Editing a nanobody against ribosomal protein uS17

How do you grip a surface where greasy side chains sit among acids and bases? That was the problem posed by small ribosomal subunit protein uS17 from the Patescibacteria group, whose strands and neighbouring loops offered nonpolar patches to cover, charges to pair and backbone groups to hydrogen-bond. None of these nanobodies was made or assayed, so all structures and binding effects are predictions.

Target sequence: MTTTNSSKRTDVRRSLIGTVTSNAMAKTIVVRVERMVQHPKYGKTYMVSKKYKAHDAEGKARLGDVVEIQETRPLSADKRWRYIKTITENK

Starting nanobody: QVQLQESGGGLVQAGGSLRLSCAASGSISSLAYMGWYRQAPGKQREFVAISILEKLYYAGSVKGRFTISRDNAKNTVYLQMNSLEPEDTAVYYCNVYDQGLKYWGQGTQVTVSA

Predicted complex (target, then binder):
Amino acid sequence: MTTTNSSKRTDVRRSLIGTVTSNAMAKTIVVRVERMVQHPKYGKTYMVSKKYKAHDAEGKARLGDVVEIQETRPLSADKRWRYIKTITENK
Amino acid sequence: QVQLQESGGGLVQAGGSLRLSCAASGSISSLAYMGWYRQAPGKQREFVAISILEKLYYAGSVKGRFTISRDNAKNTVYLQMNSLEPEDTAVYYCNVYDQGLKYWGQGTQVTVSA
């Protein structure tokens, strides 16, 4: 490569999409992220879910919304994510 | 990494249909979340549809008219757009979330004339 710079990447904070399962705490939402995981040995897929606490400074997320959250510096022991936007509102 | 290539855009009259495709090159899991956003001139990019595992979600303005679908063997997501109206005119972007990483395509223009 002439001017190479092979990893100027912007990398970056990870983004997850999930459903808000709690917004009862001030400026904090709990987001359930579901994904299918393939068993490495047997090849079978199965659903797993995990809850993430995310900071929602403006209180925009509502219970049941599908939201994007993004990794951030730890805001507390359990809060390493922040709300970015609502993708769809609760049906 | 993953590169996304949209196709299928074009000019169509109101009431018509188009089918957009987004082919992903590189390694993408069958478990990725794949979707579509659009941006009309002078407006912010807005959500259109997304496939999250087995669940499909649509913006209210396109529900009933657009259908998202996916062919994992071809690493391709589709957006079937029916009953198109002039307000659907926009650049349509493919969007993928795979293993915490977010990817965007370059966009394909859809223009709906009255």

Numbering runs sequentially along each chain and follows no antibody scheme. Each design was built on and compared with the best so far, called the reference. Edits always refer to the binder.

1. The predicted verdict on L31I was essentially unchanged binding. Leu31 in CDR1 had rested against the target's Met36, whereas isoleucine found no steady partner. That contact was apparently dispensable, and the starting nanobody remained the reference.

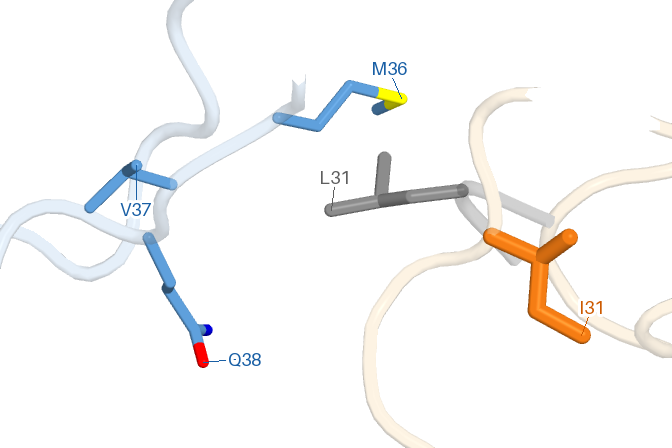
L31I near target Met36, Val37 and Gln38, with the old side chain gray, the new one orange and target residues blue. Only one of the repeated predictions is pictured each time, with dashes for its possible hydrogen bonds; some don't hold up in repeat predictions, and the text doesn't count them.

2. S30F/L53G was predicted to make the binder more potent at binding. In CDR1, Ser30 had lacked a steady contact, while Phe30 lay against target Met36, Gln38 and Thr45. In CDR2, Leu53 had covered target Glu34, Arg35, Met36 and Met47, while glycine only grazed the methionines. The binder shifted, bringing its Ala32 onto target Arg35. Added aromatic surface, reduced bulk or both could have helped. The pair entered the reference.

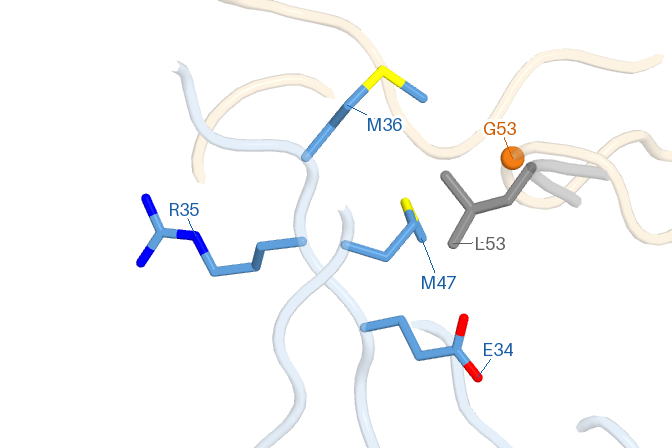
L53G beside target Glu34, Arg35, Met36 and Met47.

3. Predicted affinity following Y33M decreased. Tyr33 in CDR1 had leaned on target Ile17, and with flexible methionine replacing the ring, the binder could not be placed reliably. The edit was dropped.

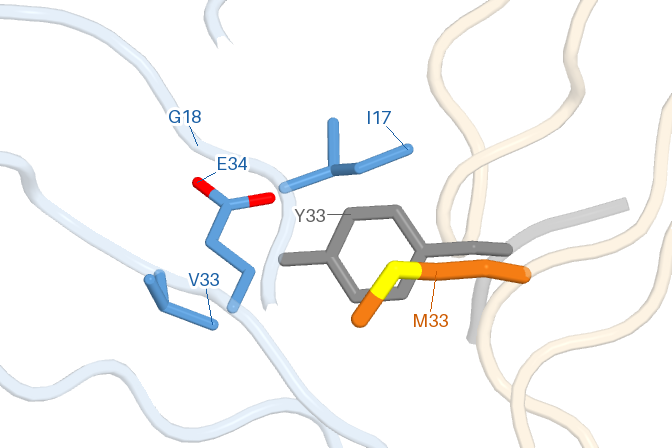
Y33M near target Ile17, Gly18 and Glu34.

4. After G53Y, the modelled interface was plausibly less stable. Tyrosine touched target Glu34, Arg35, Met36 and Met47 and hydrogen-bonded to the backbone of Glu34 and Met36, but binder Ala32 lost target Arg35. Bulk here may have obstructed CDR1 despite the extra contacts, and Gly53 stayed.

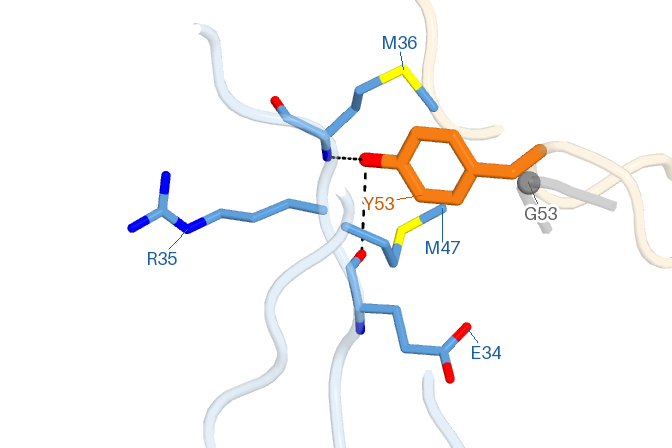
G53Y beside target Glu34, Arg35, Met36 and Met47.

5. The computed verdict on Y33W was greatly reduced binding. No dependable binding arrangement emerged, so the new contacts were unknown. The larger indole may not have fitted where tyrosine met target Ile17. Tyr33 was retained.

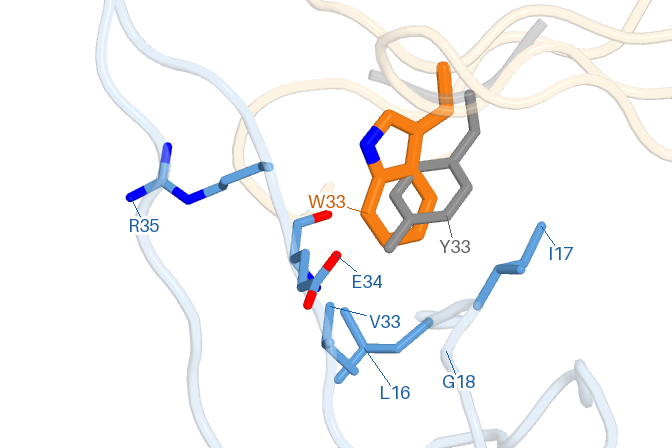
Y33W among target Leu16, Ile17, Gly18 and Glu34.

6. K55N/K102N was expected to leave the binder far less potent. Lys55 in CDR2 had only brushed target Glu34, while Lys102 in CDR3 had touched target Ser15 and formed a salt bridge with Glu68. Neutral asparagines could not pair charges, and the complex became too uncertain to interpret. Neither edit could be blamed individually, and both were discarded.

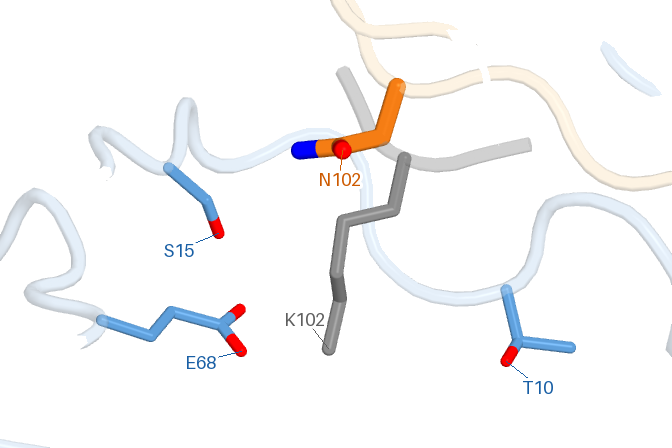
K102N near target Thr10, Ser15 and Glu68.

7. Computed affinity rose with L101W. Leu101 in CDR3 had reached only target Arg9, whereas tryptophan spread across Arg9, Val12, Arg13 and Arg14. A broad indole suits both valine and the long arms of arginines, which probably outweighed binder Lys102 losing target Ser15. Trp101 joined the reference.

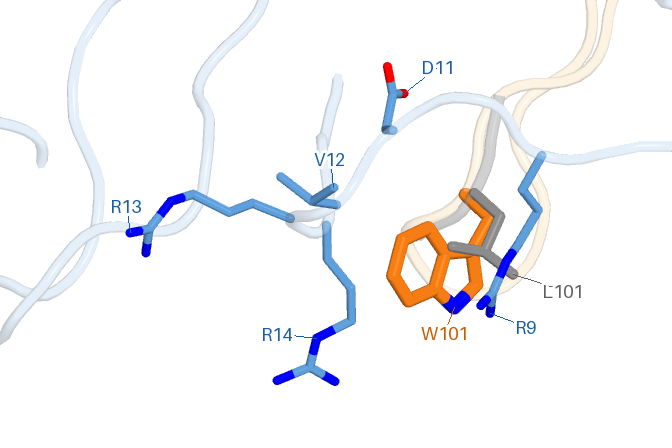
L101W against target Arg9, Asp11, Val12, Arg13 and Arg14.

8. Y33F gave a modelled interface that was plausibly less stable. In this reference, Tyr33 hydrogen-bonded to the backbone of target Ile17 and Glu34. Phenylalanine, lacking the hydroxyl, kept only the packing against Ile17, and binder Ile52 lost target Val66. A purely nonpolar ring seemed a poor neighbour for those backbone groups, and it was not kept.

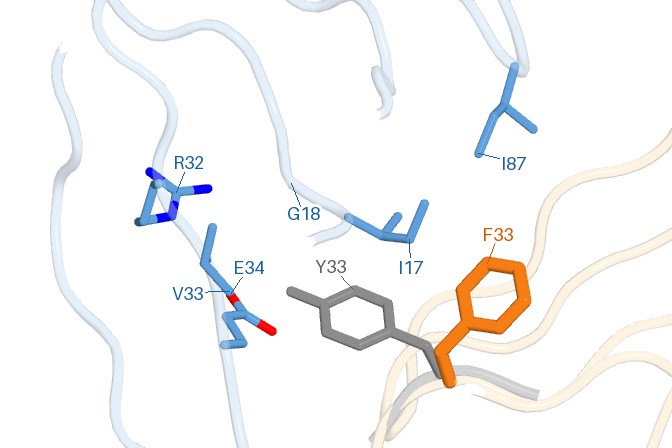
Y33F near target Ile17, Gly18 and Glu34.

9. For Y57R, the predicted verdict was improved binding. Tyr57 in CDR2 had lain against target Val66 and Thr88. Arginine kept Thr88 and added hydrogen bonds to the backbone of Gly64 and Glu89, probably because its long, donor-rich side chain could reach their carbonyls. Binder Tyr97 also gained target Leu16. This became the reference.

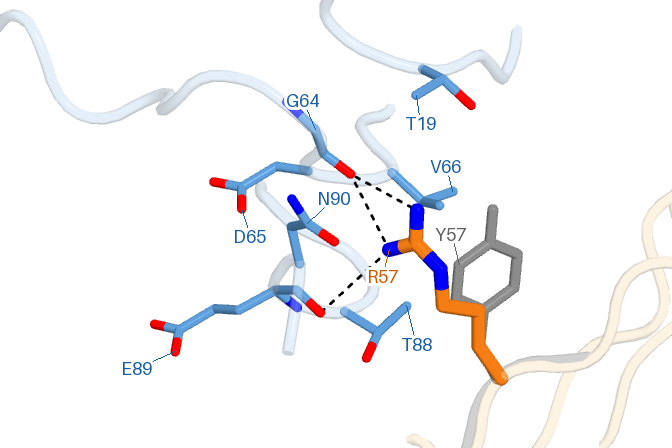
Y57R among target Gly64, Val66, Thr88 and Glu89.

10. Y33N was predicted to leave the binder about equally potent. Asparagine still touched target Ile17 but lost tyrosine's backbone hydrogen bonds, and binder Lys55 lost its salt bridge to target Glu34. The binder shifted, however, setting its Ala32 against target Glu34 and its Ile52 against target Ile17 and Gly18. That repacking may have compensated, so the hydrogen bonds were apparently not indispensable. The reference stood.

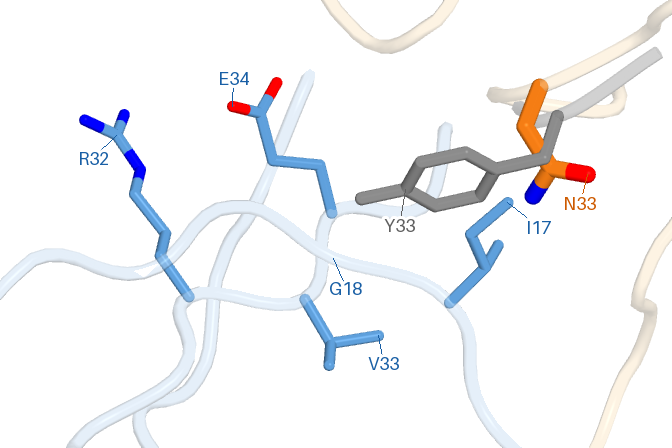
Y33N near target Ile17, Gly18 and Glu34.

11. Predicted affinity following L56P/W101L fell sharply. Position 56 in CDR2 had no steady target contact before or after. Leu101 merely skimmed target Val12 and Ser15, giving up tryptophan's broad coverage, and the binder moved, breaking the backbone hydrogen bonds made by its Tyr33. This design could not apportion the loss between the edits, and neither was kept.

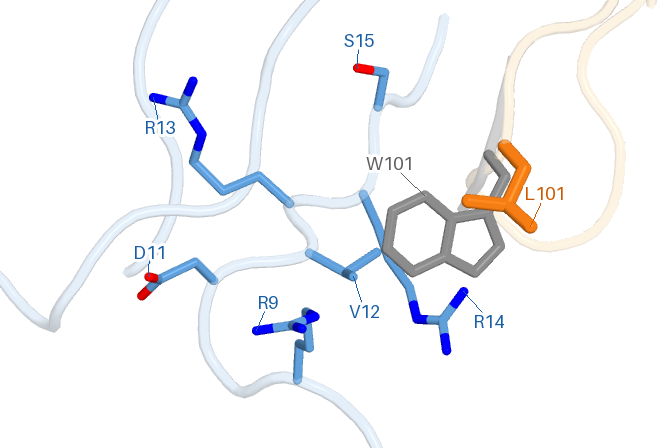
W101L beside target Arg9, Val12, Arg13, Arg14 and Ser15.

12. After A32G/Y33H, the modelled interface was plausibly much less stable. Ala32 in CDR1 had nestled against target Arg35 and Met47, whereas glycine only brushed Glu34. Histidine kept target Ile17 without tyrosine's hydrogen bonds, and binder Phe30, Lys55 and Arg57 also lost contacts. Either edit might have unsettled CDR1, and both were dropped.

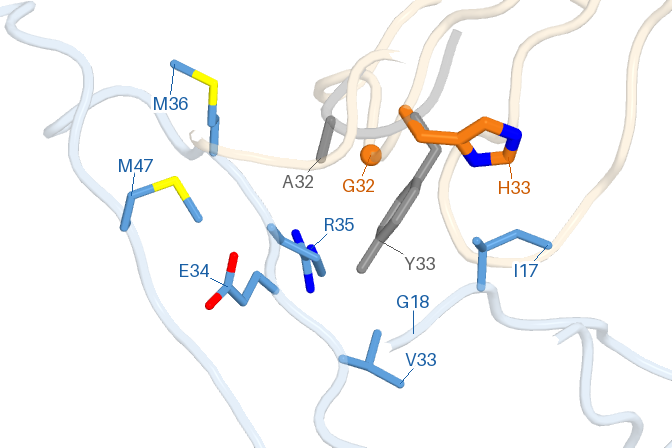
A32G/Y33H near target Ile17, Glu34, Arg35 and Met47.

13. The computed verdict on W101L alone was reduced binding. Tryptophan had covered target Arg9, Asp11, Val12, Arg13 and Arg14, while leucine made only glancing contact with Ser15. As in design 7, this loop seemed to reward a broad ring, so Trp101 stayed.

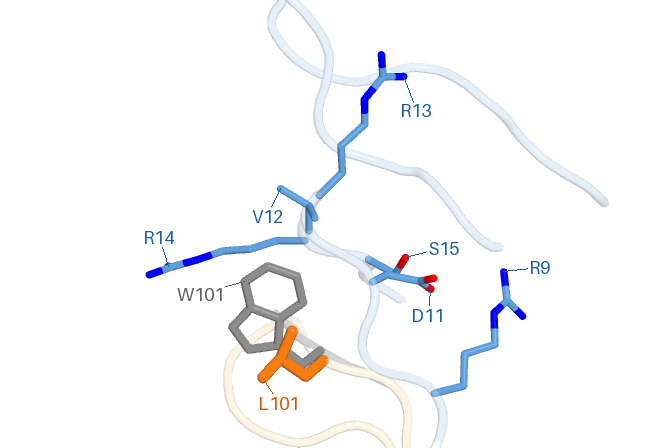
W101L near target Arg9, Asp11, Val12, Arg13, Arg14 and Ser15.

14. Y33F/Y103V was expected to render the binder much less potent. Phe33 again held only target Ile17, and shortening Tyr103 in CDR3 to valine removed its contact with target Arg9. Binder Phe47, in the framework, also lost target Ile87. The valine's share of the penalty was unclear, and the reference was unchanged.

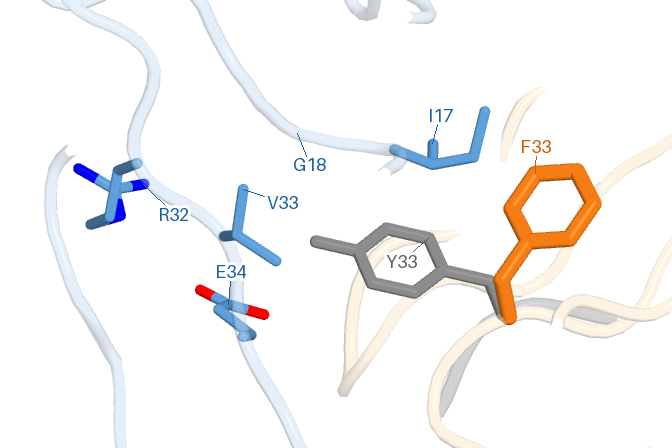
Y33F beside target Ile17, Gly18, Val33 and Glu34.

15. With R57L/K102R, predicted affinity dropped steeply. Leucine could not supply Arg57's hydrogen bonds to the backbone of target Gly64 and Glu89. Arginine preserved the charge with which Lys102 had paired with target Glu68, but changed its shape. No trustworthy complex emerged to show which mattered, and both edits were set aside.

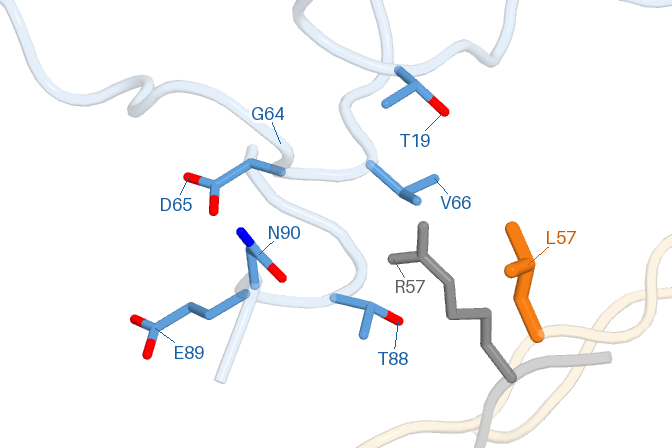
R57L among target Gly64, Val66, Thr88 and Glu89.

16. The modelled interface after L56P alone was plausibly less stable. Neither residue steadily touched the target, yet binder Lys55 next door lost its salt bridge to target Glu34, and binder Ala32 lost target Met47. Proline's restricted backbone may have distorted CDR2. Leu56 stayed, and each half of design 11 had now been unfavorable separately.

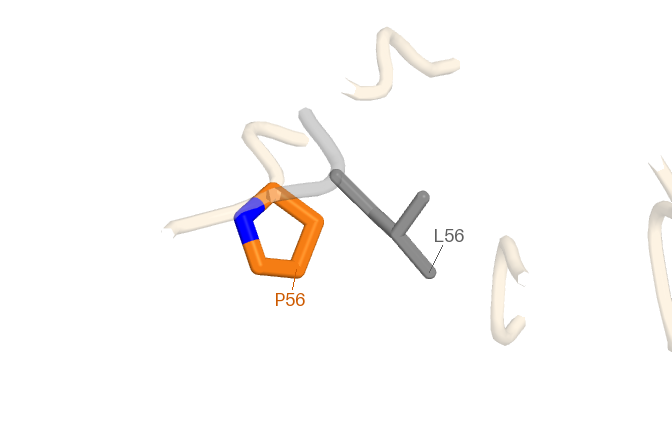
L56P, with no target residue close enough to be drawn.

17. The predicted verdict on Y33F, this time in the Arg57 background, was greatly reduced binding. Phenylalanine kept target Ile17 but lost the backbone hydrogen bonds, while binder Lys55 and Lys102 lost contacts with target Glu34 and Glu68, respectively. Unlike asparagine, it retained bulk without polarity, perhaps preventing a useful repacking. This edit alone could therefore have explained design 14, and it was discarded.

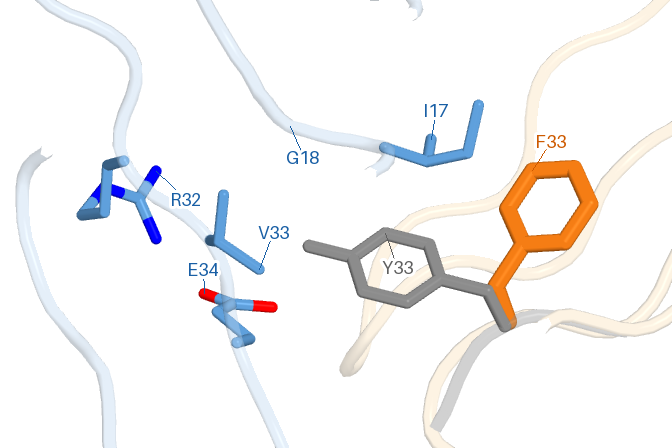
Y33F near target Ile17, Gly18, Arg32 and Glu34.

18. K102L was predicted to make the binder far less potent. Lys102 had formed a salt bridge with target Glu68, despite lying near the like-charged target Lys85. With leucine, the binder found no convincing placement. Losing the charge pair was a likely cause, consistent with design 6, and Lys102 stayed.

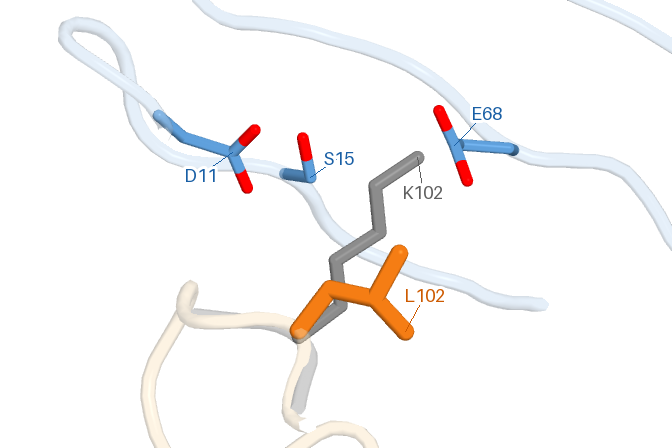
K102L, laid onto the reference's pose, near target Asp11, Ser15 and Glu68.

The best overall was design 9, carrying S30F/L53G/Y57R/L101W. It was predicted to bind far better than the start, although its modelled interface was only moderately certain.

Final nanobody: QVQLQESGGGLVQAGGSLRLSCAASGSISFLAYMGWYRQAPGKQREFVAISIGEKLRYAGSVKGRFTISRDNAKNTVYLQMNSLEPEDTAVYYCNVYDQGWKYWGQGTQVTVSA

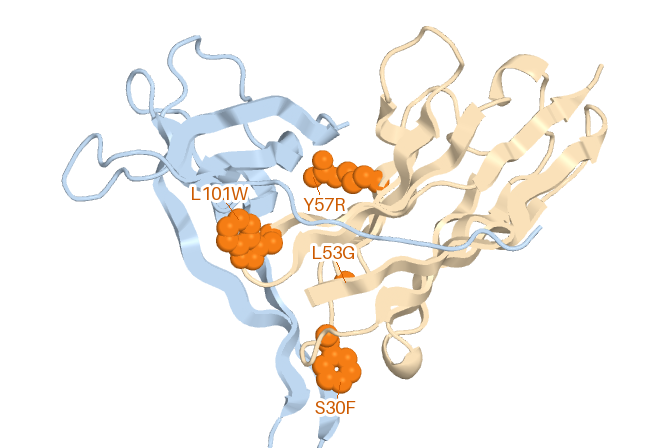
The final complex, with the target pale blue, the binder pale orange and side chains that differ from the start as orange spheres.

So what did this target want? The predictions favored a broad aromatic at binder position 101, covering the target loop from Arg9 to Arg14, and a long hydrogen-bond donor at 57, reaching the backbone of target Gly64 and Glu89. They favored lysine at 102 opposite target Glu68, and Phe30 together with Gly53 around target Met36. At binder position 33, tyrosine suited the backbone of target Ile17 and Glu34, and only asparagine matched it, with a shifted fit. Binder Tyr97, against target Ser15 through Ile17 and Glu68, and binder Gly100, bonded to the backbone of target Ser15, also carried the interface but were never varied.

The predictions argued against phenylalanine, methionine or tryptophan at 33, tyrosine at 53, proline at 56, and leucine at 101 or 102. Overall, they favored rings where the target offered a broad surface, and polar or charged groups where it offered backbone or an acid.